# Nanobody mutations at the surface of acylphosphatase

The target is a bacterial acylphosphatase.

Target sequence: MAKRLRLHGRVQGVFCRAYCSQYARLLKIHGAASNLADGTVQVFLNIDDPEMIRRYVSYLINNPKDFTFYGRIESVEEDDYSGSITGDYQF

Starting nanobody, numbered sequentially: QVQLVESGGGLVQPGGSLRLSCAASGFRLEVLDMGWYRQAPGKQRELVARFYDPDDKKYADSVKGRFTISGDNAKNTVYLQMNSLKPEDTAVYYCNAVIIELGGKIRMKSYWGQGTQVTVSS

In silico complex, binder last:
């Protein structure tokens, strides 16, 4: 069972997908990130561990490693996902 | 209906100590992590310390060795022990928490407290 996240805020055109990849690699989480037409960023995570997902989201919001990101994530929605994991940035 | 309640600020002499507390409350919530930020007059708000869990904490370089962050996960509470205080620590200290709201749709967002004044003056 995978998870789908939707990142809201100033998240397109600000290196957000690469930023998502950097934190995913830090936490050894596989997945993919894509821009959506509605201005959000979609992130698929190939895990179902709630603690790891919550740590990932917290790190994205707080940026404790000061990775390059010129935007701001204001909120994150989470849903279950059972499809293929694809996206512009695979990790 | 998320509330962050801060306490522990005040006036202290250089070299003194203060302990700040922040508790999160609300219906159907879970706290992911909490931390402290500060803002002095004319400056940008800056991270002081953040508590992710007992083994995962972050401190600003300017406070390492003097400030200690700790948490009580059962009470959704974070503490900041501030020792060896200096005049440059004078600021409004803000609590921040990343919180999951568990009604219907799962949403994760950060929230801020109202701030508590810390003044270090001889």
């Amino acid at each position: 069972m995978a998870k789908r996240l939707r990142l809201h805020g100033r998240v397109q055109g600000v290196f957000c997908r690469a930023y998502c990849s950097q934190y995913a690699r830090l936490l050894k989480i596989h997945g993919a990130a894509s821009n959506l037409a509605d201005g959000t960023v979609q992130v698929f995570l190939n895990i179902d561990d709630p603690e790891m997902i919550r740590r990932y989201v917290s790190y994205l919001i707080n940026n404790p490693k000061d990775f390059t990101f010129y935007g701001r994530i204001e909120s994150v929605e989470e849903d279950d996902y059972s499809g293929s994991i694809t996206g512009d940035y695979q990790f | 209906q998320v509330q962050l309640v801060e306490s522990g600020g005040g006036l202290v002499q250089p070299g003194g100590s203060l302990r700040l507390s922040c508790a999160a409350s609300g219906f159907r919530l879970e706290v992911l992590d909490m931390g402290w930020y500060r803002q002095a007059p004319g400056k940008q708000r800056e991270l002081v310390a953040r508590f992710y869990d007992p083994d995962d904490k972050k401190y600003a370089d300017s406070v390492k060795g003097r400030f200690t962050i700790s948490g009580d996960n059962a009470k959704n509470t974070v503490y900041l022990q501030m020792n060896s205080l200096k005049p440059e620590d004078t600021a409004v200290y803000y609590c921040n928490a990343v919180i999951i709201e568990l009604g219907g749709k799962i949403r994760m967002k950060s929230y801020w407290g109202q701030g508590t004044q810390v003044t270090v003056s001889s």

All structures and binding outcomes here come from computation, not measurement.

## The loops around the target's Arg54 and Arg55

Step 1. In the nanobody, Glu30 (CDR1) forms a salt bridge with the target's Arg54, and Val98 (CDR3) rests against the target's Ile61. Does the Glu30→Trp/Val98→Asn variant hold onto the target as well as before?

Result: No, it is predicted to hold on less well, so the starting sequence remains the working design. Trp30 hydrogen-bonds to the target's Glu51, while Asn98 finds no steady partner. Nearby, the binder's Leu32 loses the target's Arg54, and its Ile100 gains Val57. Losing either the charge pair or the nonpolar contact could be responsible.

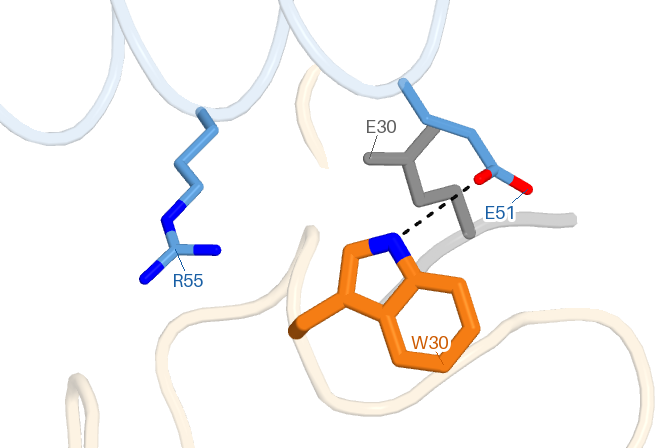
Glu30→Trp near the target's Glu51 and Arg55, with the old binder overlaid on the new pose (old side chain gray, new orange, target residues blue). Dashes in these pictures mark polar contacts in a single prediction; the discussion ignores those that don't recur across predictions.

Step 2. Asp53 (CDR2) forms a salt bridge with the target's Arg55, and Lys105 (CDR3) grazes the target's Glu77. Could Asp53→Ser/Lys105→Arg cost the binder some of its grip?

Result: No, the predicted grip tightens, and both mutations enter the working design. Ser53 hydrogen-bonds to the target's Tyr59, and Arg105 brushes its Ser75, Val76 and Glu77. The salt bridge appears dispensable, though neither mutation can be credited alone.

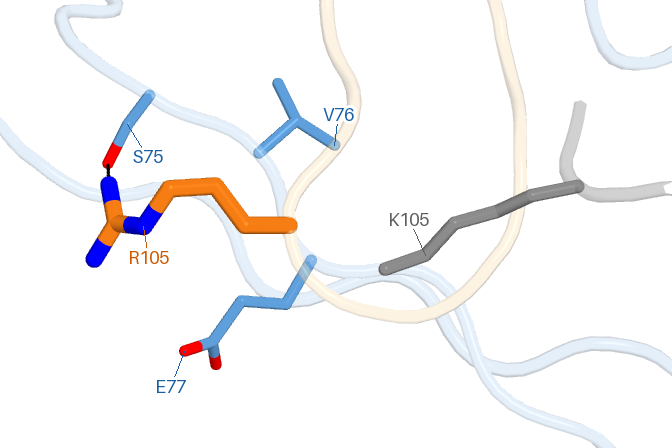
Lys105→Arg beside the target's Ser75, Val76 and Glu77, with the old binder overlaid on the new pose.

Step 3. Leu32 (CDR1) lies against the target's Arg54 and Arg55, and Leu102 (CDR3) against its Pro50, Ile53 and Arg54. What's the binding verdict on Leu32→Gly/Leu102→Ile?

Result: Unfavorable, with far weaker predicted binding, so the pair is dropped. The variant cannot be placed reliably on the target. Glycine removes a side chain and isoleucine branches closer to the backbone, so either might spoil the fit around the target's Arg54.

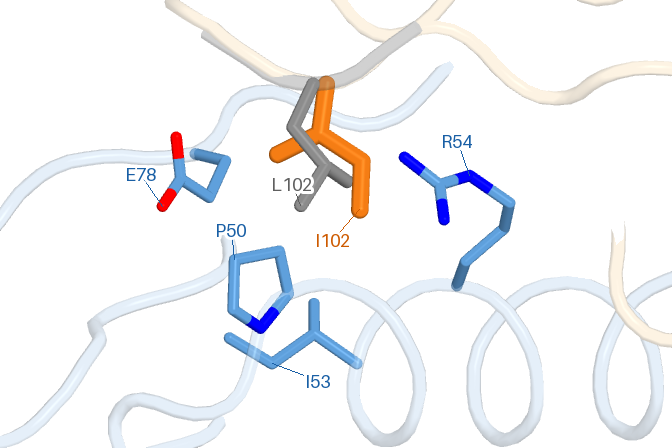
Leu102→Ile with the target's Pro50, Ile53, Arg54 and Glu78.

Step 4. Glu30 now pairs with the target's Arg55, close to its like-charged Glu51. Ile106 (CDR3) contacts the target's Val57, Val76 and Glu78, with a backbone hydrogen bond to Val76. What would you expect Glu30→Phe/Ile106→Ser to do to binding?

Result: Probably weaken it greatly, and the working design stands. No dependable pose emerges. Phenylalanine cannot form a salt bridge and serine offers little nonpolar surface, and either loss could matter.

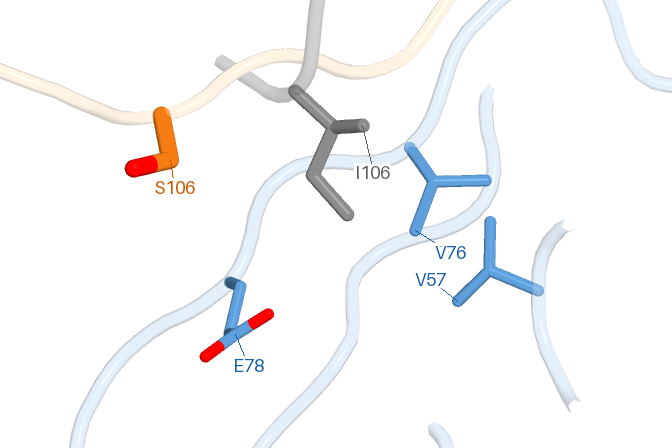
Ile106→Ser with the target's Val57, Val76 and Glu78.

## CDR2 and CDR3, from the target's Pro64 to Glu78

Step 5. Lys58 (CDR2) hydrogen-bonds to the backbone of the target's Asn62 and leans on its Pro64, while Lys109 (CDR3) has no steady contact. Would Lys58→Asn/Lys109→Arg be a gain or a loss for binding?

Result: A predicted gain, and both mutations are carried forward. Asn58 only skims the target's Pro64, and Arg109 its Glu74 and Ser75. Such light contacts explain little. The benefit may be indirect, since the binder's Tyr52 now packs against the target's Ser58, and its Met108 against Val76.

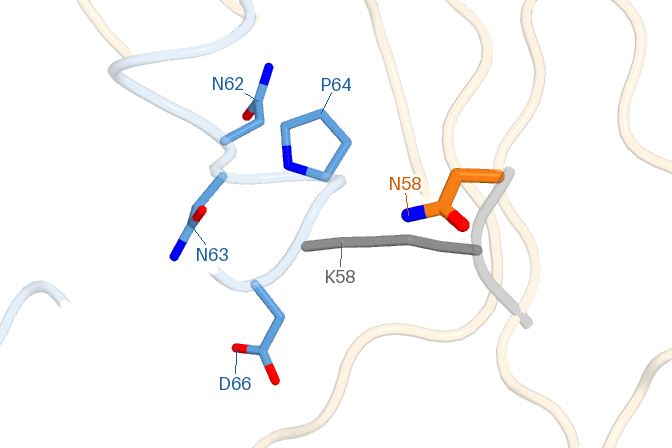
Lys58→Asn near the target's Asn62, Asn63, Pro64 and Asp66.

Step 6. Asp56 (CDR2) makes a salt bridge to the target's Arg55 and a hydrogen bond to its Tyr59. Ile106 now meets the target's Glu78 through packing and a backbone hydrogen bond. Does the Asp56→Phe/Ile106→Phe variant hold on as well as before?

Result: No, its computed hold is much weaker, and it is set aside. Phe56 rests on the target's Tyr59 without either polar bond. Phe106 only grazes the target's Val76, Glu77 and Glu78, and the backbone bond is gone. The rings seem to be poor substitutes, though their effects cannot be separated.

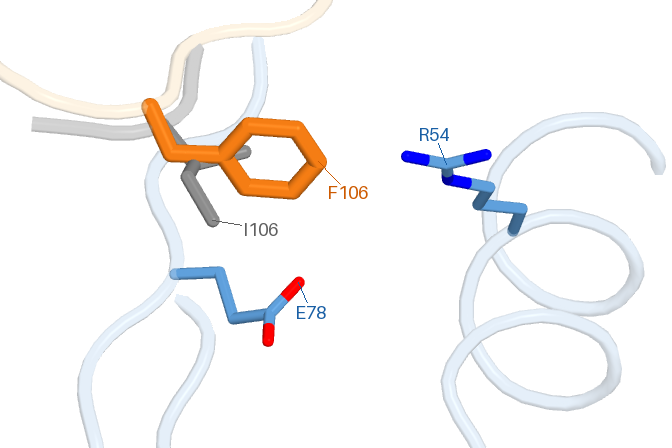
Ile106→Phe with the target's Arg54 and Glu78.

Step 7. Ile100 (CDR3) sits against the target's Arg54. Could Ile100→Lys loosen the binder's grip?

Result: No, the modelled grip tightens, and Lys100 joins the working design. It forms a salt bridge with the target's Glu78. The binder's Met108 also gains contact with that glutamate, and its Tyr52 adds a hydrogen bond to the target's Asn62. This lone mutation earns the credit, probably by bringing a positive charge within reach of an acid.

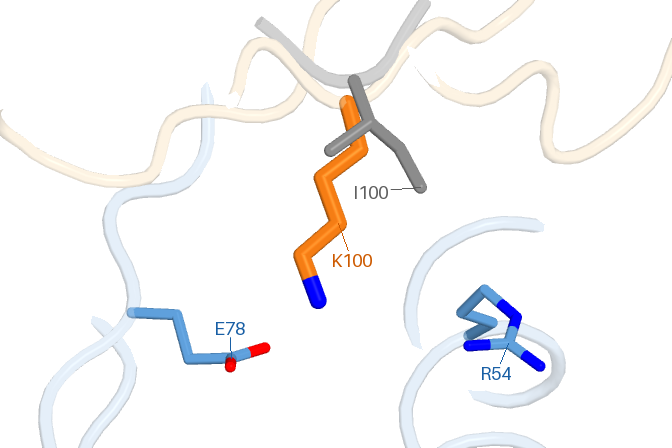
Ile100→Lys with the target's Arg54 and Glu78.

## The binder's Tyr52 and CDR3 strand

Step 8. Tyr52 (CDR2) nestles against the target's Ser58, Tyr59 and Pro64 and hydrogen-bonds to its Asn62. Ser110 (CDR3) just reaches the target's Ile61 and Glu74. What's the verdict on Tyr52→Thr/Ser110→Ile?

Result: Unfavorable, as predicted binding falls sharply and neither mutation is kept. The binder's position becomes uncertain. Threonine is probably too short to cover the tyrosine's patch, although the bulkier Ile110 may contribute.

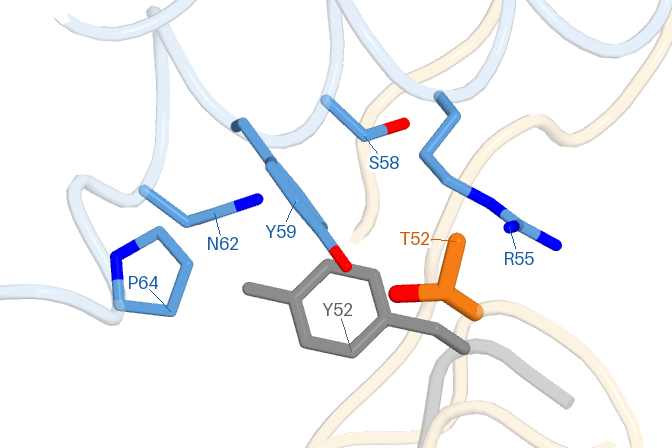
Tyr52→Thr with the target's Arg55, Ser58, Tyr59, Asn62 and Pro64.

Step 9. Asp56 packs and pairs with the target's Arg55 and bonds to its Tyr59. Met108 (CDR3) contacts the target's Val57, Val76 and Glu78, with a backbone hydrogen bond to Val76. What would you expect from Asp56→Tyr/Met108→Pro?

Result: Probably much weaker binding, leaving the working design unchanged. The prediction settles on no trustworthy pose. Proline lacks a backbone NH and fits poorly in strands, so it may break the pairing with the target's Val76. Tyrosine also removes the charge facing the target's Arg55.

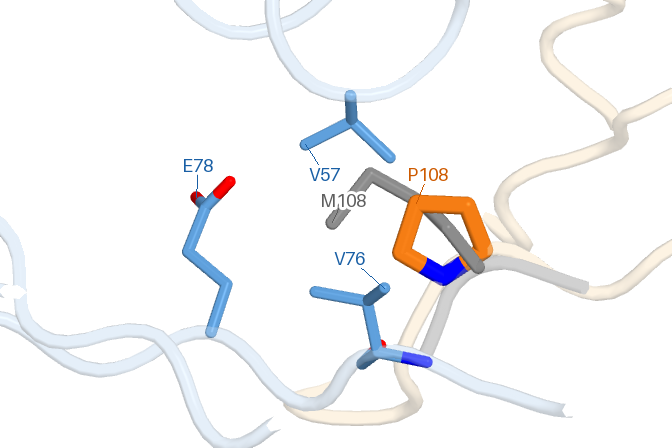
Met108→Pro with the target's Val57, Val76 and Glu78, the variant overlaid on the earlier design's pose.

Step 10. Tyr52 still spans the target's Ser58, Tyr59, Asn62 and Pro64, and Lys100 pairs with the target's Glu78. Would Tyr52→Asn/Lys100→Arg be a gain or a loss?

Result: A large predicted loss, so the variant is discarded. Arg100 keeps the salt bridge, and the binder's Asp33 gains packing on the target's Ser58. Asn52, however, trades all the ring's contacts for a hydrogen bond to the target's Arg55, making it the likelier cause.

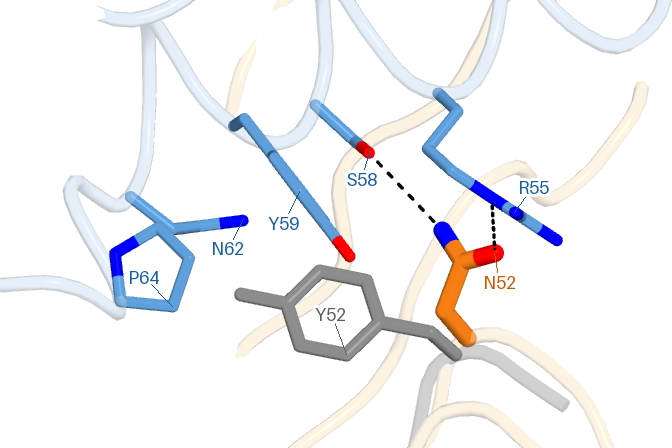
Tyr52→Asn with the target's Arg55, Ser58, Tyr59, Asn62 and Pro64.

## The target's helix face and neighboring strand

Step 11. Leu32 lies against the target's Arg54 and Val57, and Asp33 (CDR1) hydrogen-bonds to its Ser58 and Asn62. Does the Leu32→Phe/Asp33→Ser variant hold on as well as before?

Result: No, it is expected to hold on less well and is not adopted. Both new residues keep the old partners, but the binder's Tyr52 loses its hydrogen bond to the target's Asn62. A small shift in fit may be responsible.

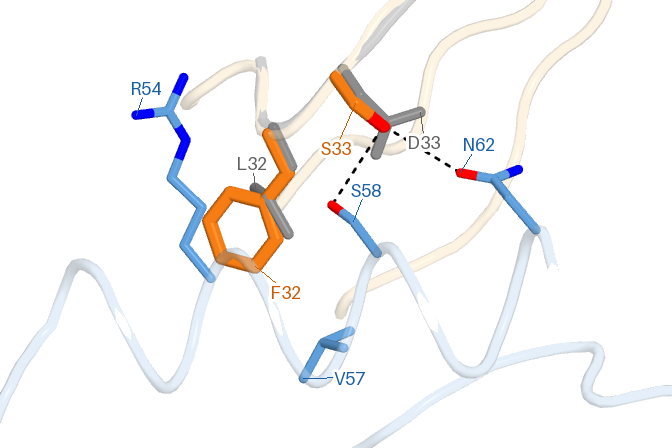
Leu32→Phe/Asp33→Ser with the target's Arg54, Val57, Ser58 and Asn62.

Step 12. Arg109 rests on the target's Ser75. Could Arg109→Leu cost the binder some grip?

Result: No, the predicted grip stays about the same, and the working design retains arginine. Leu109 rests on the same serine, while the binder's Tyr52 picks up the target's Arg55. Position 109 apparently needs no charge.

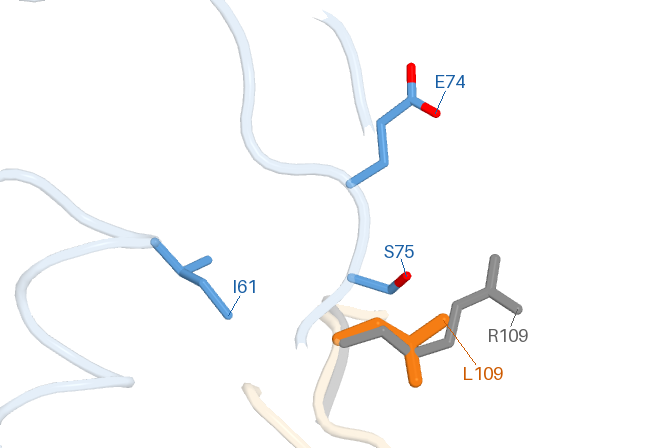
Arg109→Leu near the target's Ile61, Glu74 and Ser75.

Step 13. Tyr52 covers the target's patch from Ser58 to Pro64, and Asp56 engages the target's Arg55 and Tyr59. What's the verdict on Tyr52→His/Asp56→Glu?

Result: Unfavorable, with far weaker computed binding, so neither is taken up. Glu56 preserves both polar bonds, but His52 merely brushes the target's Arg54, and the binder's Arg50 loses its hydrogen bond to the target's Asn62. Suspicion falls mainly on the smaller, more polar ring.

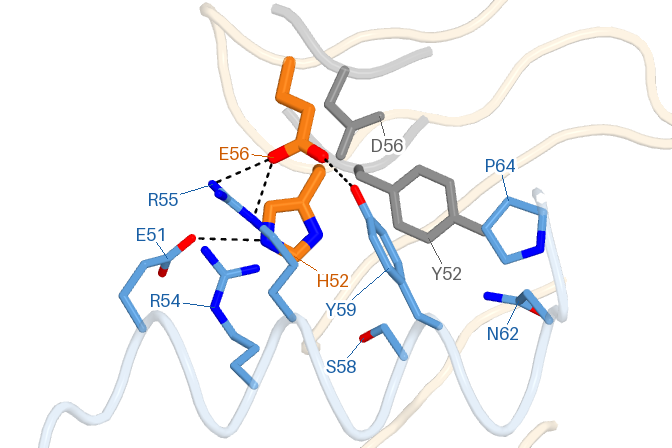
Tyr52→His/Asp56→Glu with the target's Glu51, Arg54, Arg55, Ser58, Tyr59, Asn62 and Pro64.

Step 14. Ile106 lies against the target's Glu78, their backbones hydrogen-bonded. What, if anything, would you expect Ile106→Val to do to binding?

Result: Probably next to nothing, so isoleucine stays. Val106 keeps both interactions, and the binder's Tyr52 again picks up the target's Arg55. Both side chains are nonpolar, β-branched and suited to strands, which may explain the tolerance.

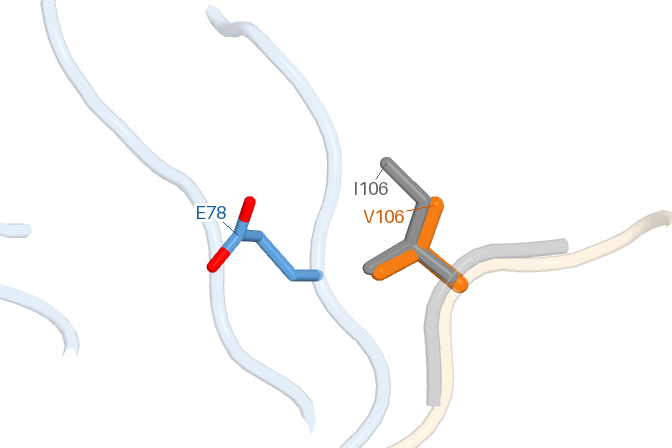
Ile106→Val beside the target's Glu78.

Step 15. Ser53 now makes only glancing contact with the target's Arg55. Would Ser53→Ala be a gain or a loss?

Result: Neither, according to the prediction, and serine remains. Ala53 touches the same arginine just as lightly, suggesting that the hydroxyl contributes little.

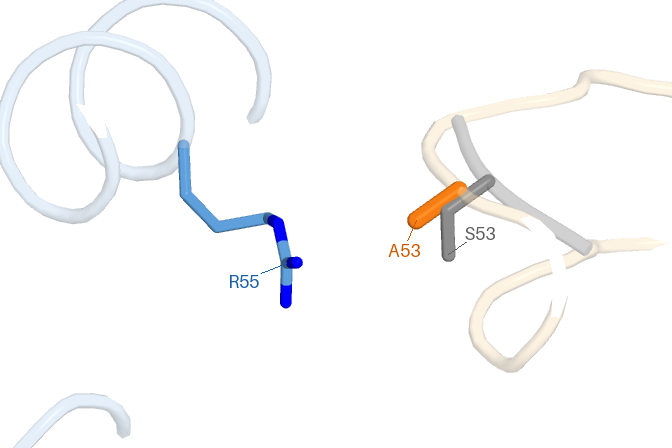
Ser53→Ala beside the target's Arg55.

Step 16. Asp33 hydrogen-bonds to the target's Ser58 and Asn62, and Arg109 leans on the target's Ser75. Does the Asp33→Leu/Arg109→Gly variant hold on as well as before?

Result: No, its predicted hold is far weaker, and it is passed over. Leu33 touches the target's Asn62 but makes neither hydrogen bond, while Gly109 skims the target's Ile61, Glu74 and Ser75. The binder's Tyr52 loses its bond to Asn62, and its Asp56 stops packing on the target's Arg55. A disrupted polar network is a plausible cause, though glycine could also loosen CDR3.

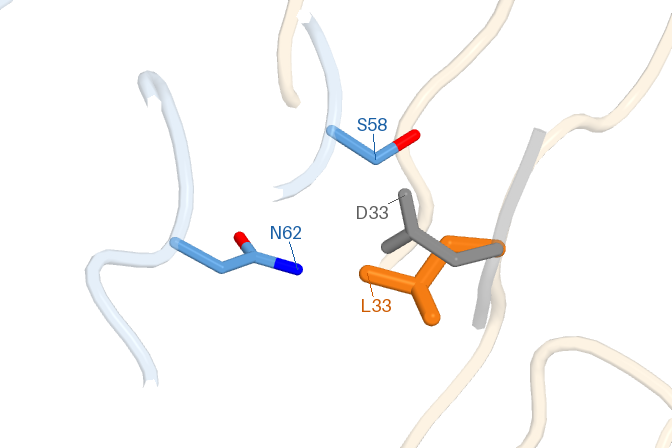
Asp33→Leu with the target's Ser58 and Asn62.

## What the target wants from a binder

The best design is the one from step 7, carrying Asp53→Ser/Lys58→Asn/Ile100→Lys/Lys105→Arg/Lys109→Arg. It is predicted to bind far better than the start, and its interface is modelled with confidence.

Final sequence: QVQLVESGGGLVQPGGSLRLSCAASGFRLEVLDMGWYRQAPGKQRELVARFYSPDDKNYADSVKGRFTISGDNAKNTVYLQMNSLKPEDTAVYYCNAVIKELGGRIRMRSYWGQGTQVTVSS

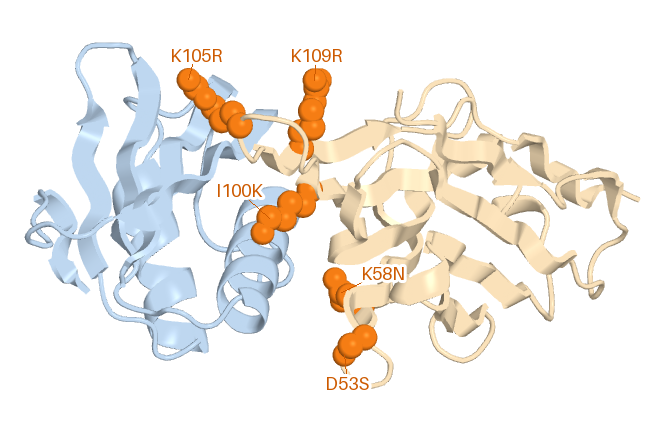
The final complex, with the target pale blue, the binder pale orange and side chains that differ from the start as orange spheres.

On the target's helix, the predictions favor tyrosine at binder position 52, covering Ser58, Tyr59 and Pro64. It shares the target's Asn62 with two other hydrogen-bonding binder residues, Asp33 and Arg50. Acids at binder positions 30 and 56 meet the target's Arg54 and Arg55, while the nonpolar Leu32 and Val98 cover its Val57 and Ile61.

Along the target's strand, they favor backbone pairing of binder positions 106 and 108 with Glu78 and Val76, using isoleucine or valine at 106 and methionine at 108. Positive charge suits this acidic edge: the binder's Lys100, the only improvement tested alone, pairs with the target's Glu78, and its Arg107 with Glu77. Binder position 53 accepts serine or alanine, and 109 arginine or leucine.

The predictions argue against shrinking the binder's Tyr52, removing the acids at 30, 33 or 56, or placing glycine at 32, serine or phenylalanine at 106, or proline at 108. Each warning comes from paired mutations, so the individual blame remains an inference.